Client: My nanobody covers a mostly helical patch, with adjoining loops, on the Trichococcus protein annotated as Pathogenicity locus.

The target sequence, possibly a single domain, is MNDLQKIPGVGPKMAADLQFLGINRIEDLRDKDPMELYERLCRMTGHRQDPCVLYVFRCAVYYATEKNPEPDKLKWWNWKTEAEPVLSCQKKGDDGNPKKG

The starting binder is QVKLQQSGGGLVQPGGSLRLSCAASESISSRNAMGWYRQAPGNQRELVATINNEGNAYYADSVKGRFTISRDNAKNTVYLQMNNLEPGDTAVYYCNLLIDYPSGEYEQYWGQGTQVTVSS

Folding the sequences together gives this model.
Amino acid sequence: MNDLQKIPGVGPKMAADLQFLGINRIEDLRDKDPMELYERLCRMTGHRQDPCVLYVFRCAVYYATEKNPEPDKLKWWNWKTEAEPVLSCQKKGDDGNPKKG
Amino acid sequence: QVKLQQSGGGLVQPGGSLRLSCAASESISSRNAMGWYRQAPGNQRELVATINNEGNAYYADSVKGRFTISRDNAKNTVYLQMNNLEPGDTAVYYCNLLIDYPSGEYEQYWGQGTQVTVSS
């Protein structure tokens, strides 16, 4: 029995994706970079995955690492990119747009 | 230098079956996946199916239920059983080997491709 489905937000499909990436037990997620896992899945499937997959991976690594997980951090949708607030940005005009320079 | 030797392919009628094989030139001790991509003229290469060294498989939605990927680690060989073939399956099929290293680095190897043609 694959125990990956104990992770909040990880159903049969997500567990299969993790197993495909070499994650077979919850402990295999420790010390893993969620972005690296996401990019690897994109690479191996040949297309960009839904961003929610990355959020689930972030939540999964937290779950596997944290001894006393906070309940709000077990909700995968709370793992969207958490950049510093806009007020910490010293340059203007680049919200959400990649640009030259 | 891992080399991938592909075999199989050819011309079949709609509803027919084919089996593709791909053998790696050496055993791979690192975590890896072997599988198949395909490319029809004018289209991007797309994943068909892939299977890791533990036997976990991943399929494109377009082939689920019709194609089965399997692997014999003792022979370093992956097989793709393609059933109920449709004209839309016509493409060049490329074997792929992806090796993951503990460092996070990876390598990929590709076979030369084999033509699969499904037509009356």
């Amino acid at each position: 029995m694959n125990d990956l489905q104990k992770i909040p937000g990880v159903g049969p499909k997500m567990a299969a994706d993790l197993q495909f990436l070499g994650i077979n037990r919850i402990e295999d997620l420790r010390d893993k970079d969620p972005m690296e896992l996401y990019e690897r899945l994109c690479r191996m499937t040949g297309h960009r995955q839904d961003p929610c997959v990355l959020y689930v991976f972030r939540c999964a690594v937290y779950y596997a690492t944290e001894k006393n997980p906070e309940p709000d951090k077990l909700k995968w949708w709370n793992w969207k990119t958490e950049a510093e607030p806009v007020l910490s940005c010293q340059k203007k005009g680049d919200d959400g747009n990649p640009k030259k320079g | 230098q891992v080399k991938l030797q592909q075999s199989g392919g050819g011309l079949v009628q709609p509803g027919g079956s084919l089996r593709l094989s791909c053998a790696a030139s050496e055993s791979i001790s690192s975590r890896n996946a072997m599988g198949w991509y395909r490319q029809a003229p004018g289209n991007q290469r797309e994943l068909v199916a892939t299977i890791n060294n533990e036997g976990n498989a991943y399929y494109a939605d377009s082939v689920k239920g019709r194609f089965t990927i399997s692997r014999d680690n003792a022979k370093n060989t992956v097989y793709l059983q393609m059933n109920n073939l449709e004209p839309g399956d016509t493409a060049v099929y490329y074997c792929n080997l992806l090796i993951d290293y503990p460092s996070g680095e990876y390598e990929q190897y590709w076979g030369q491709g084999t033509q699969v043609t499904v037509s009356s």

Consultant: All structures and outcomes here are computed rather than measured, so they may be mistaken. Numbering runs sequentially along each chain, without an antibody scheme. Each trial builds on the best design so far, the baseline.

Client: Binder Y58, in CDR2, rests on target F20 and T45. Does Y58L raise, lower or preserve binding?

Consultant: It is predicted to raise it, and joins the baseline. Leucine keeps F20 and trades T45 for target A16, perhaps because a compact hydrophobic group fits better there.

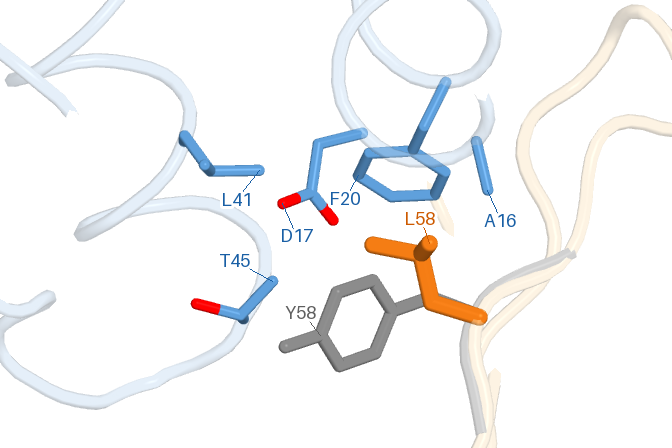
Y58L near target A16, F20 and T45, with the old side chain gray, the new orange and target residues blue. Throughout, dashed lines are the polar contacts of just the one model drawn; the discussion ignores those that don't recur across predictions.

Client: Binder A33, in CDR1, touches target F20. Does A33V weaken or strengthen binding?

Consultant: It strengthens predicted binding, so it stays. Valine reaches target M44 as well, as does binder D100 now. The added methyl groups probably fill a hydrophobic gap.

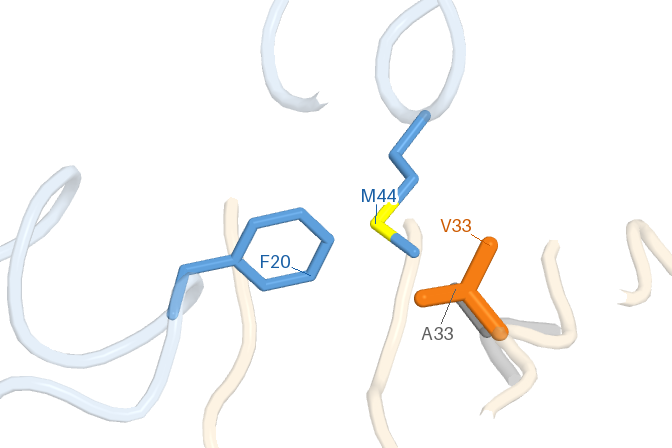
A33V beside target F20 and M44.

Client: Binder L58 lies against target A16 and F20. How does L58M compare with the baseline?

Consultant: It probably underperforms by far. Methionine keeps F20 but leaves A16 for target L41 and T45, suggesting that shape matters beyond hydrophobicity.

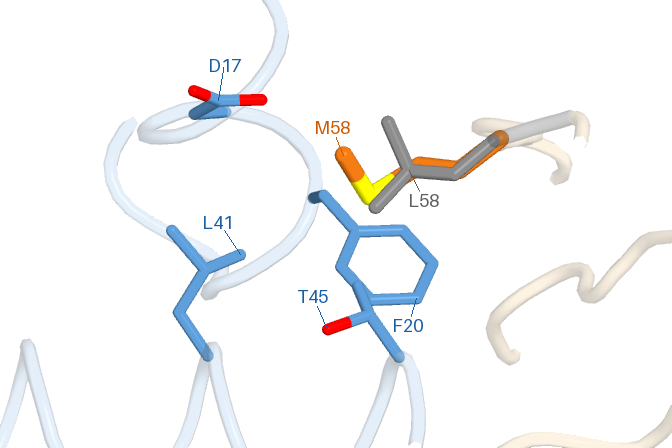
L58M near target F20, L41 and T45.

Client: Binder N52, in CDR2, touches target F20 and hydrogen-bonds to its backbone. Would N52W change binding?

Consultant: Yes, it is predicted to be much weaker, with no reliable pose. Tryptophan likely crowds the site and cannot replace the amide's bond.

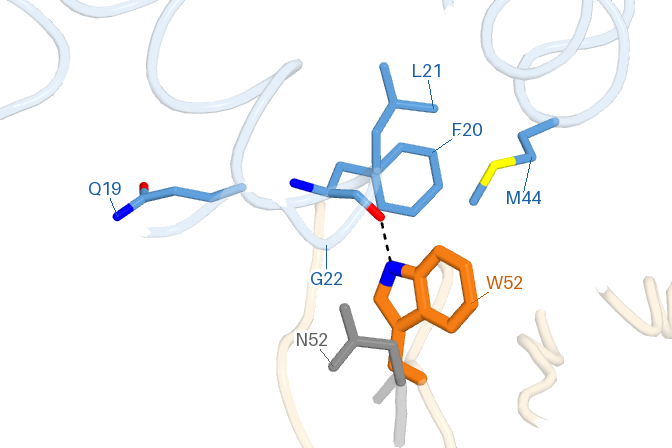
N52W near target Q19 and F20.

Client: Binder V33 meets target F20 and M44, and CDR2's N56 meets target Q19. Do V33I and N56D together raise, lower or preserve binding?

Consultant: They lower it sharply in the prediction, leaving the pose uncertain. Extra bulk or the new charge could be responsible; this trial cannot separate them.

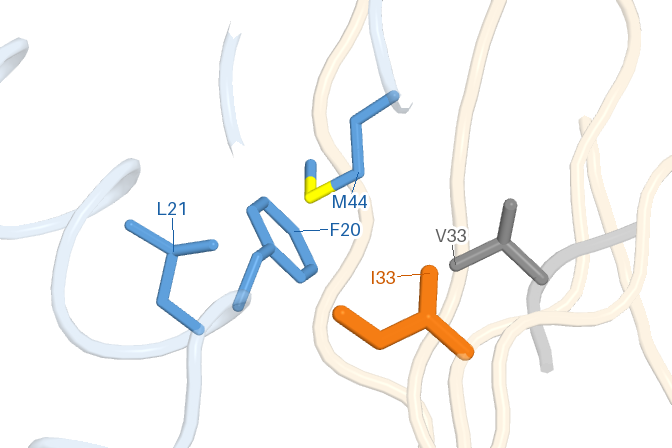
V33I near target F20, L21 and M44.

Client: Binder R31, in CDR1, touches target M44 and the like-charged R40, while L58 touches A16 and F20. Does R31G with L58F weaken or strengthen binding?

Consultant: The pair greatly weakens modelled binding, and no dependable pose emerges. Glycine removes a contacting side chain and phenylalanine adds bulk, so either might hurt.

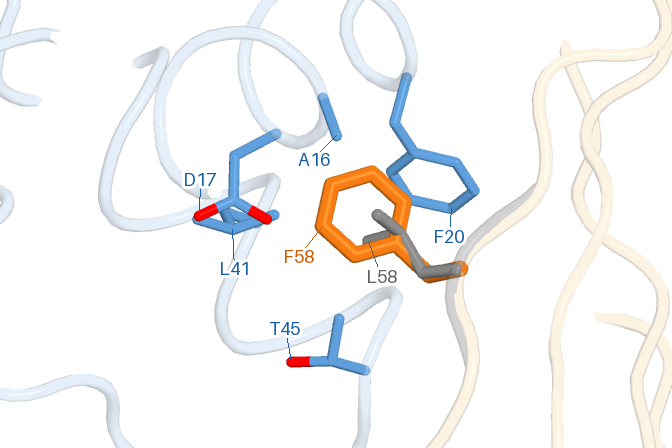
L58F near target A16 and F20, overlaid on the earlier pose.

Client: How does L58F alone compare, replacing that leucine against target A16 and F20?

Consultant: It probably falls far short, again without a settled pose, so it could account for the previous result. A rigid ring may fit poorly, though it is unclear why the original tyrosine is tolerated.

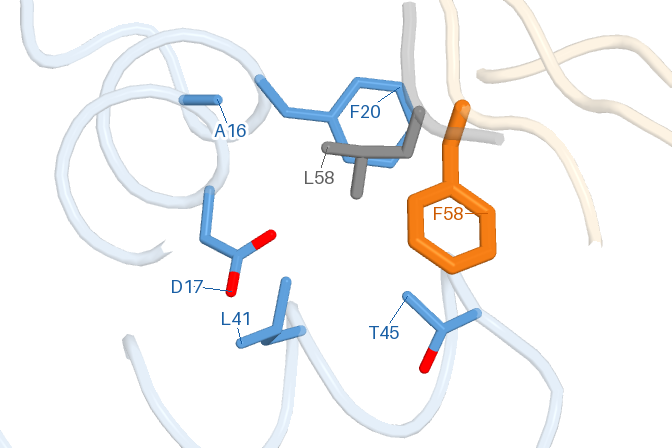
L58F near target A16, F20 and T45.

Client: Binder T50, in CDR2, touches target F20, and CDR3's Y106 touches target R43. Would T50R plus Y106F change binding?

Consultant: Yes, expect much weaker binding and no clear placement. A long, charged arginine beside F20 is the likelier problem, but the substitutions come together.

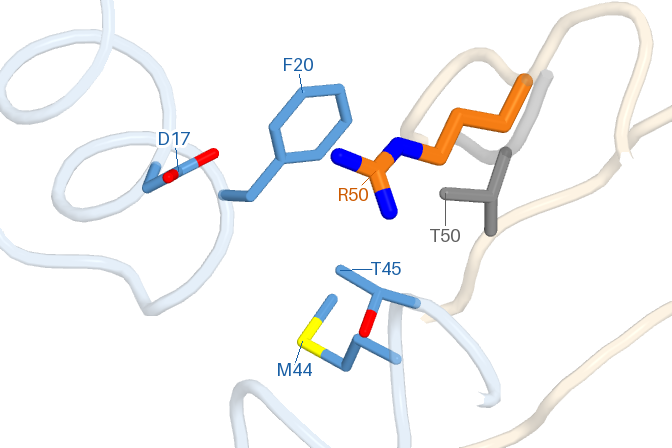
T50R near target F20, M44 and T45.

Client: Consider N56L, at the binder's contact with target Q19. Does it raise, lower or preserve binding?

Consultant: It lowers predicted binding steeply. Leucine still touches Q19, but binder L58 loses target A16. This edge may need a polar side chain.

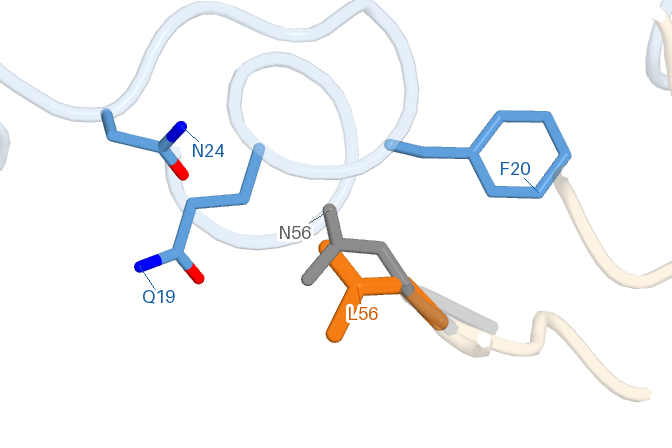
N56L near target Q19, F20 and N24.

Client: Binder S30 has no lasting contact, and R31 sits against target R40 and M44. Does S30G with R31F weaken or strengthen binding?

Consultant: The pair strengthens computed binding, and both enter the baseline. G30 makes no steady contact, while F31 lies on target L21, G22 and M44. Binder Y37 gains target T45, N52 bonds to Q19's backbone, and E54 bonds to N24. Swapping charge repulsion for hydrophobic packing plausibly helps, though glycine may contribute.

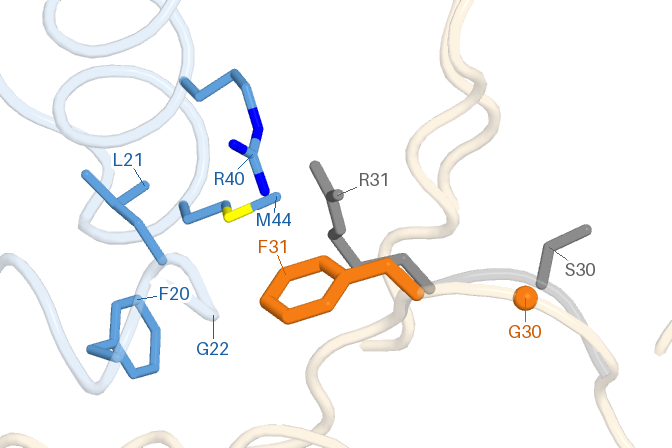
R31F and S30G near target L21, G22, R40 and M44.

Client: Binder N56 now touches target Q19 and hydrogen-bonds to its backbone. How does N56D compare?

Consultant: It probably underperforms. Aspartate keeps the contact but loses the bond, likely because it cannot donate hydrogen to a backbone carbonyl.

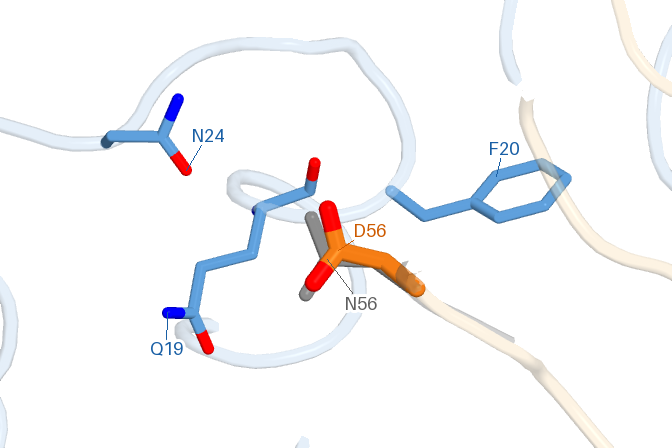
N56D near target Q19 and N24.

Client: Binder F31 covers target L21, G22 and M44. Would F31M change binding?

Consultant: Yes, it is modelled as far weaker. Methionine retains only M44, and the bonds from binder N52 to Q19 and E54 to N24 vanish. A flexible chain seems unable to replace the ring's broad face.

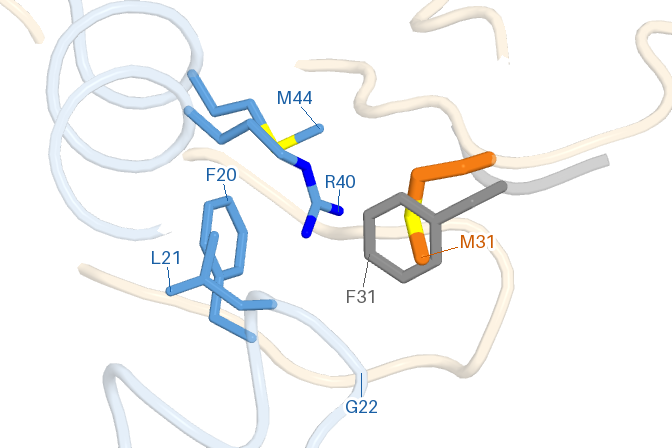
F31M near target L21, G22 and M44.

Client: Binder D100, in CDR3, touches target R40 and M44 and forms salt bridges with R40 and R43. Does D100S raise, lower or preserve binding?

Consultant: It is expected to lower it greatly. The binder adopts another pose, with serine's position hydrogen-bonding to target T45 and H47. The salt bridges probably anchor the baseline's orientation.

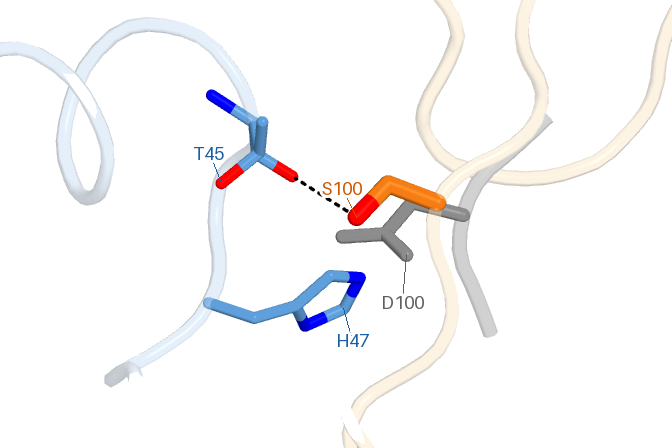
D100S near target T45 and H47, with the old binder laid onto the new pose.

Client: Binder Y106 leans on target R43. Does Y106F alone weaken or strengthen binding?

Consultant: Neither; the prediction is about steady, and the baseline keeps tyrosine. Phenylalanine holds the contact, so the hydroxyl looks dispensable. That points toward T50R in the earlier pair, although the baseline has since changed.

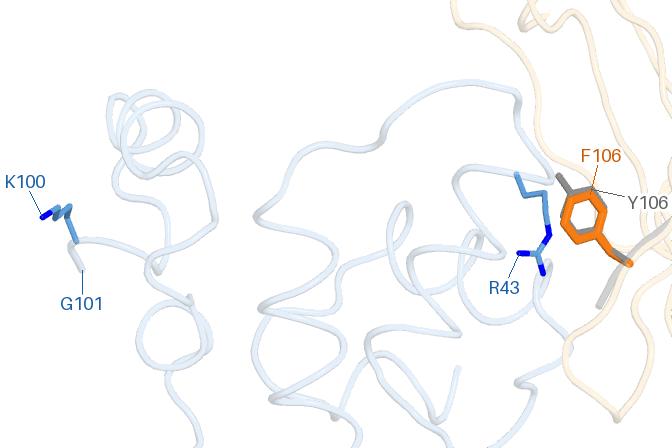
Y106F beside target R43.

Client: How does F31Y compare, altering the binder's ring on target L21, G22 and M44?

Consultant: It probably does far worse. Tyrosine bonds to target F20's backbone but loses G22, and binder Y37 loses T45. Accommodating the hydroxyl may disturb the fit.

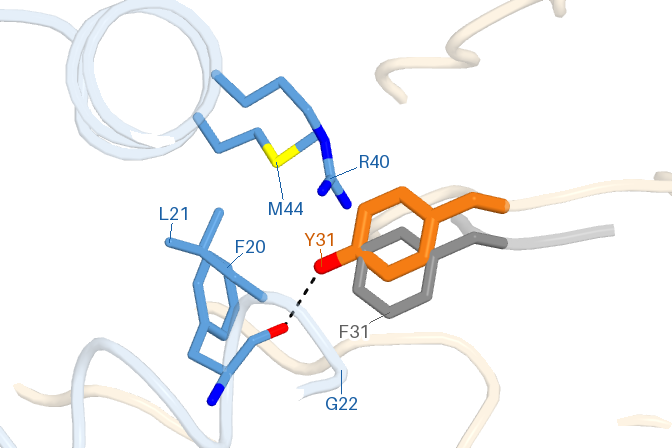
F31Y near target F20, L21, G22 and M44.

Client: Binder L98, in CDR3, touches target R43 and M44. Would L98E change binding?

Consultant: Yes, predicted binding drops heavily. Glutamate keeps both contacts and adds a salt bridge to R43, but binder F31 loses M44, and Y37 loses T45 and its bond to G46. Placing charge against M44 likely costs more than the bridge repays.

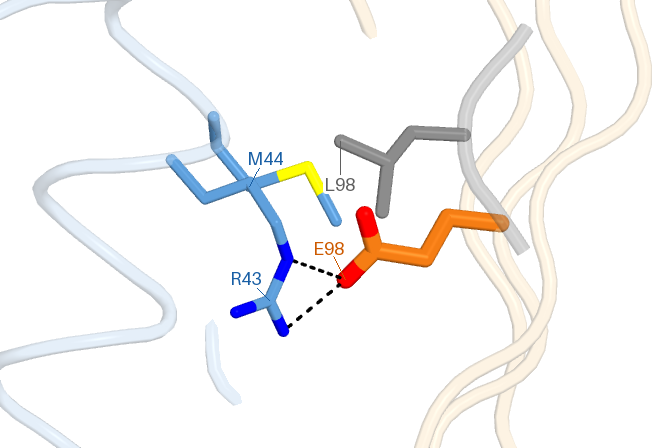
L98E beside target R43 and M44.

Client: Binder Q108, in CDR3, has no stable contact. Does Q108R raise, lower or preserve binding?

Consultant: It roughly preserves predicted binding and is not adopted. Arginine bonds to target R43's backbone, but a probably exposed bond adds little.

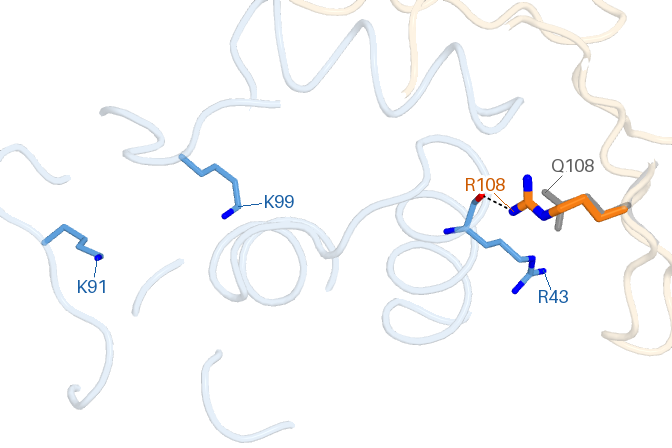
Q108R near target R43, K91 and K99.

Client: Does Q108W, at that same noncontacting position, weaken or strengthen binding?

Consultant: It weakens computed binding markedly. Tryptophan touches target R43, which doesn't explain the loss.

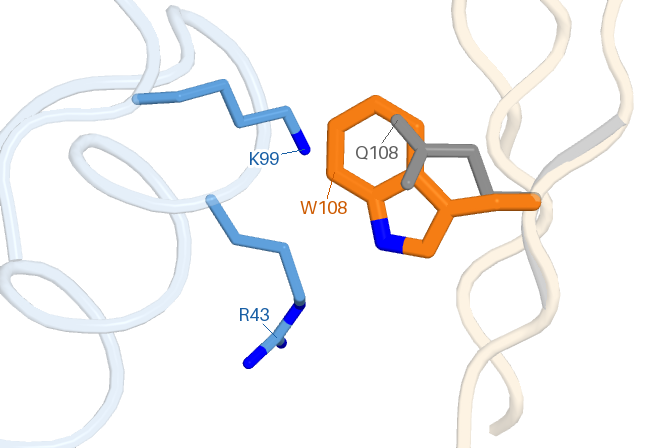
Q108W near target R43 and K99.

Client: Which design comes out best?

Consultant: The one carrying S30G, R31F, A33V and Y58L, predicted to bind far better than the start, with a confidently modelled interface.

Its sequence is QVKLQQSGGGLVQPGGSLRLSCAASESISGFNVMGWYRQAPGNQRELVATINNEGNALYADSVKGRFTISRDNAKNTVYLQMNNLEPGDTAVYYCNLLIDYPSGEYEQYWGQGTQVTVSS

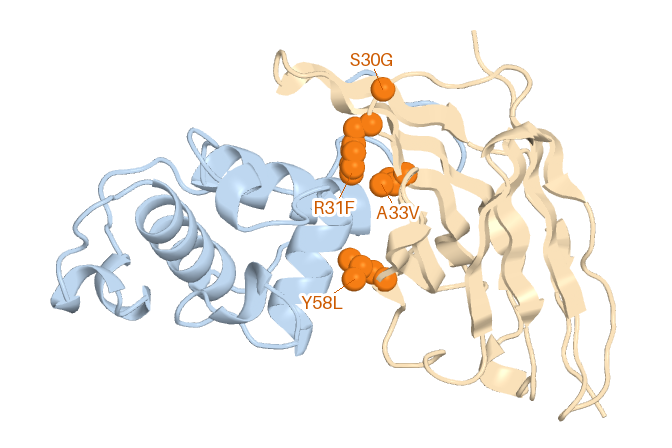
The final complex, target pale blue and binder pale orange, with substituted side chains as orange spheres.

Client: What does this target want from a binder?

Consultant: The predictions favor closely fitted hydrophobic groups around target F20 and M44: phenylalanine at binder 31, valine at 33, and leucine at 58 and 98. They favor asparagines at 52 and 56 for bonding to the Q19 and F20 backbone, and aspartate at 100 against R40 and R43. Binder 106 accepts tyrosine or phenylalanine, and 108 glutamine or arginine.

They disfavor tryptophan at 52 or 108, methionine or phenylalanine at 58, methionine or tyrosine at 31, leucine or aspartate at 56, glutamate at 98, serine at 100 and probably arginine at 50. A new hydrogen bond or salt bridge does not appear worth disturbing the hydrophobic fit.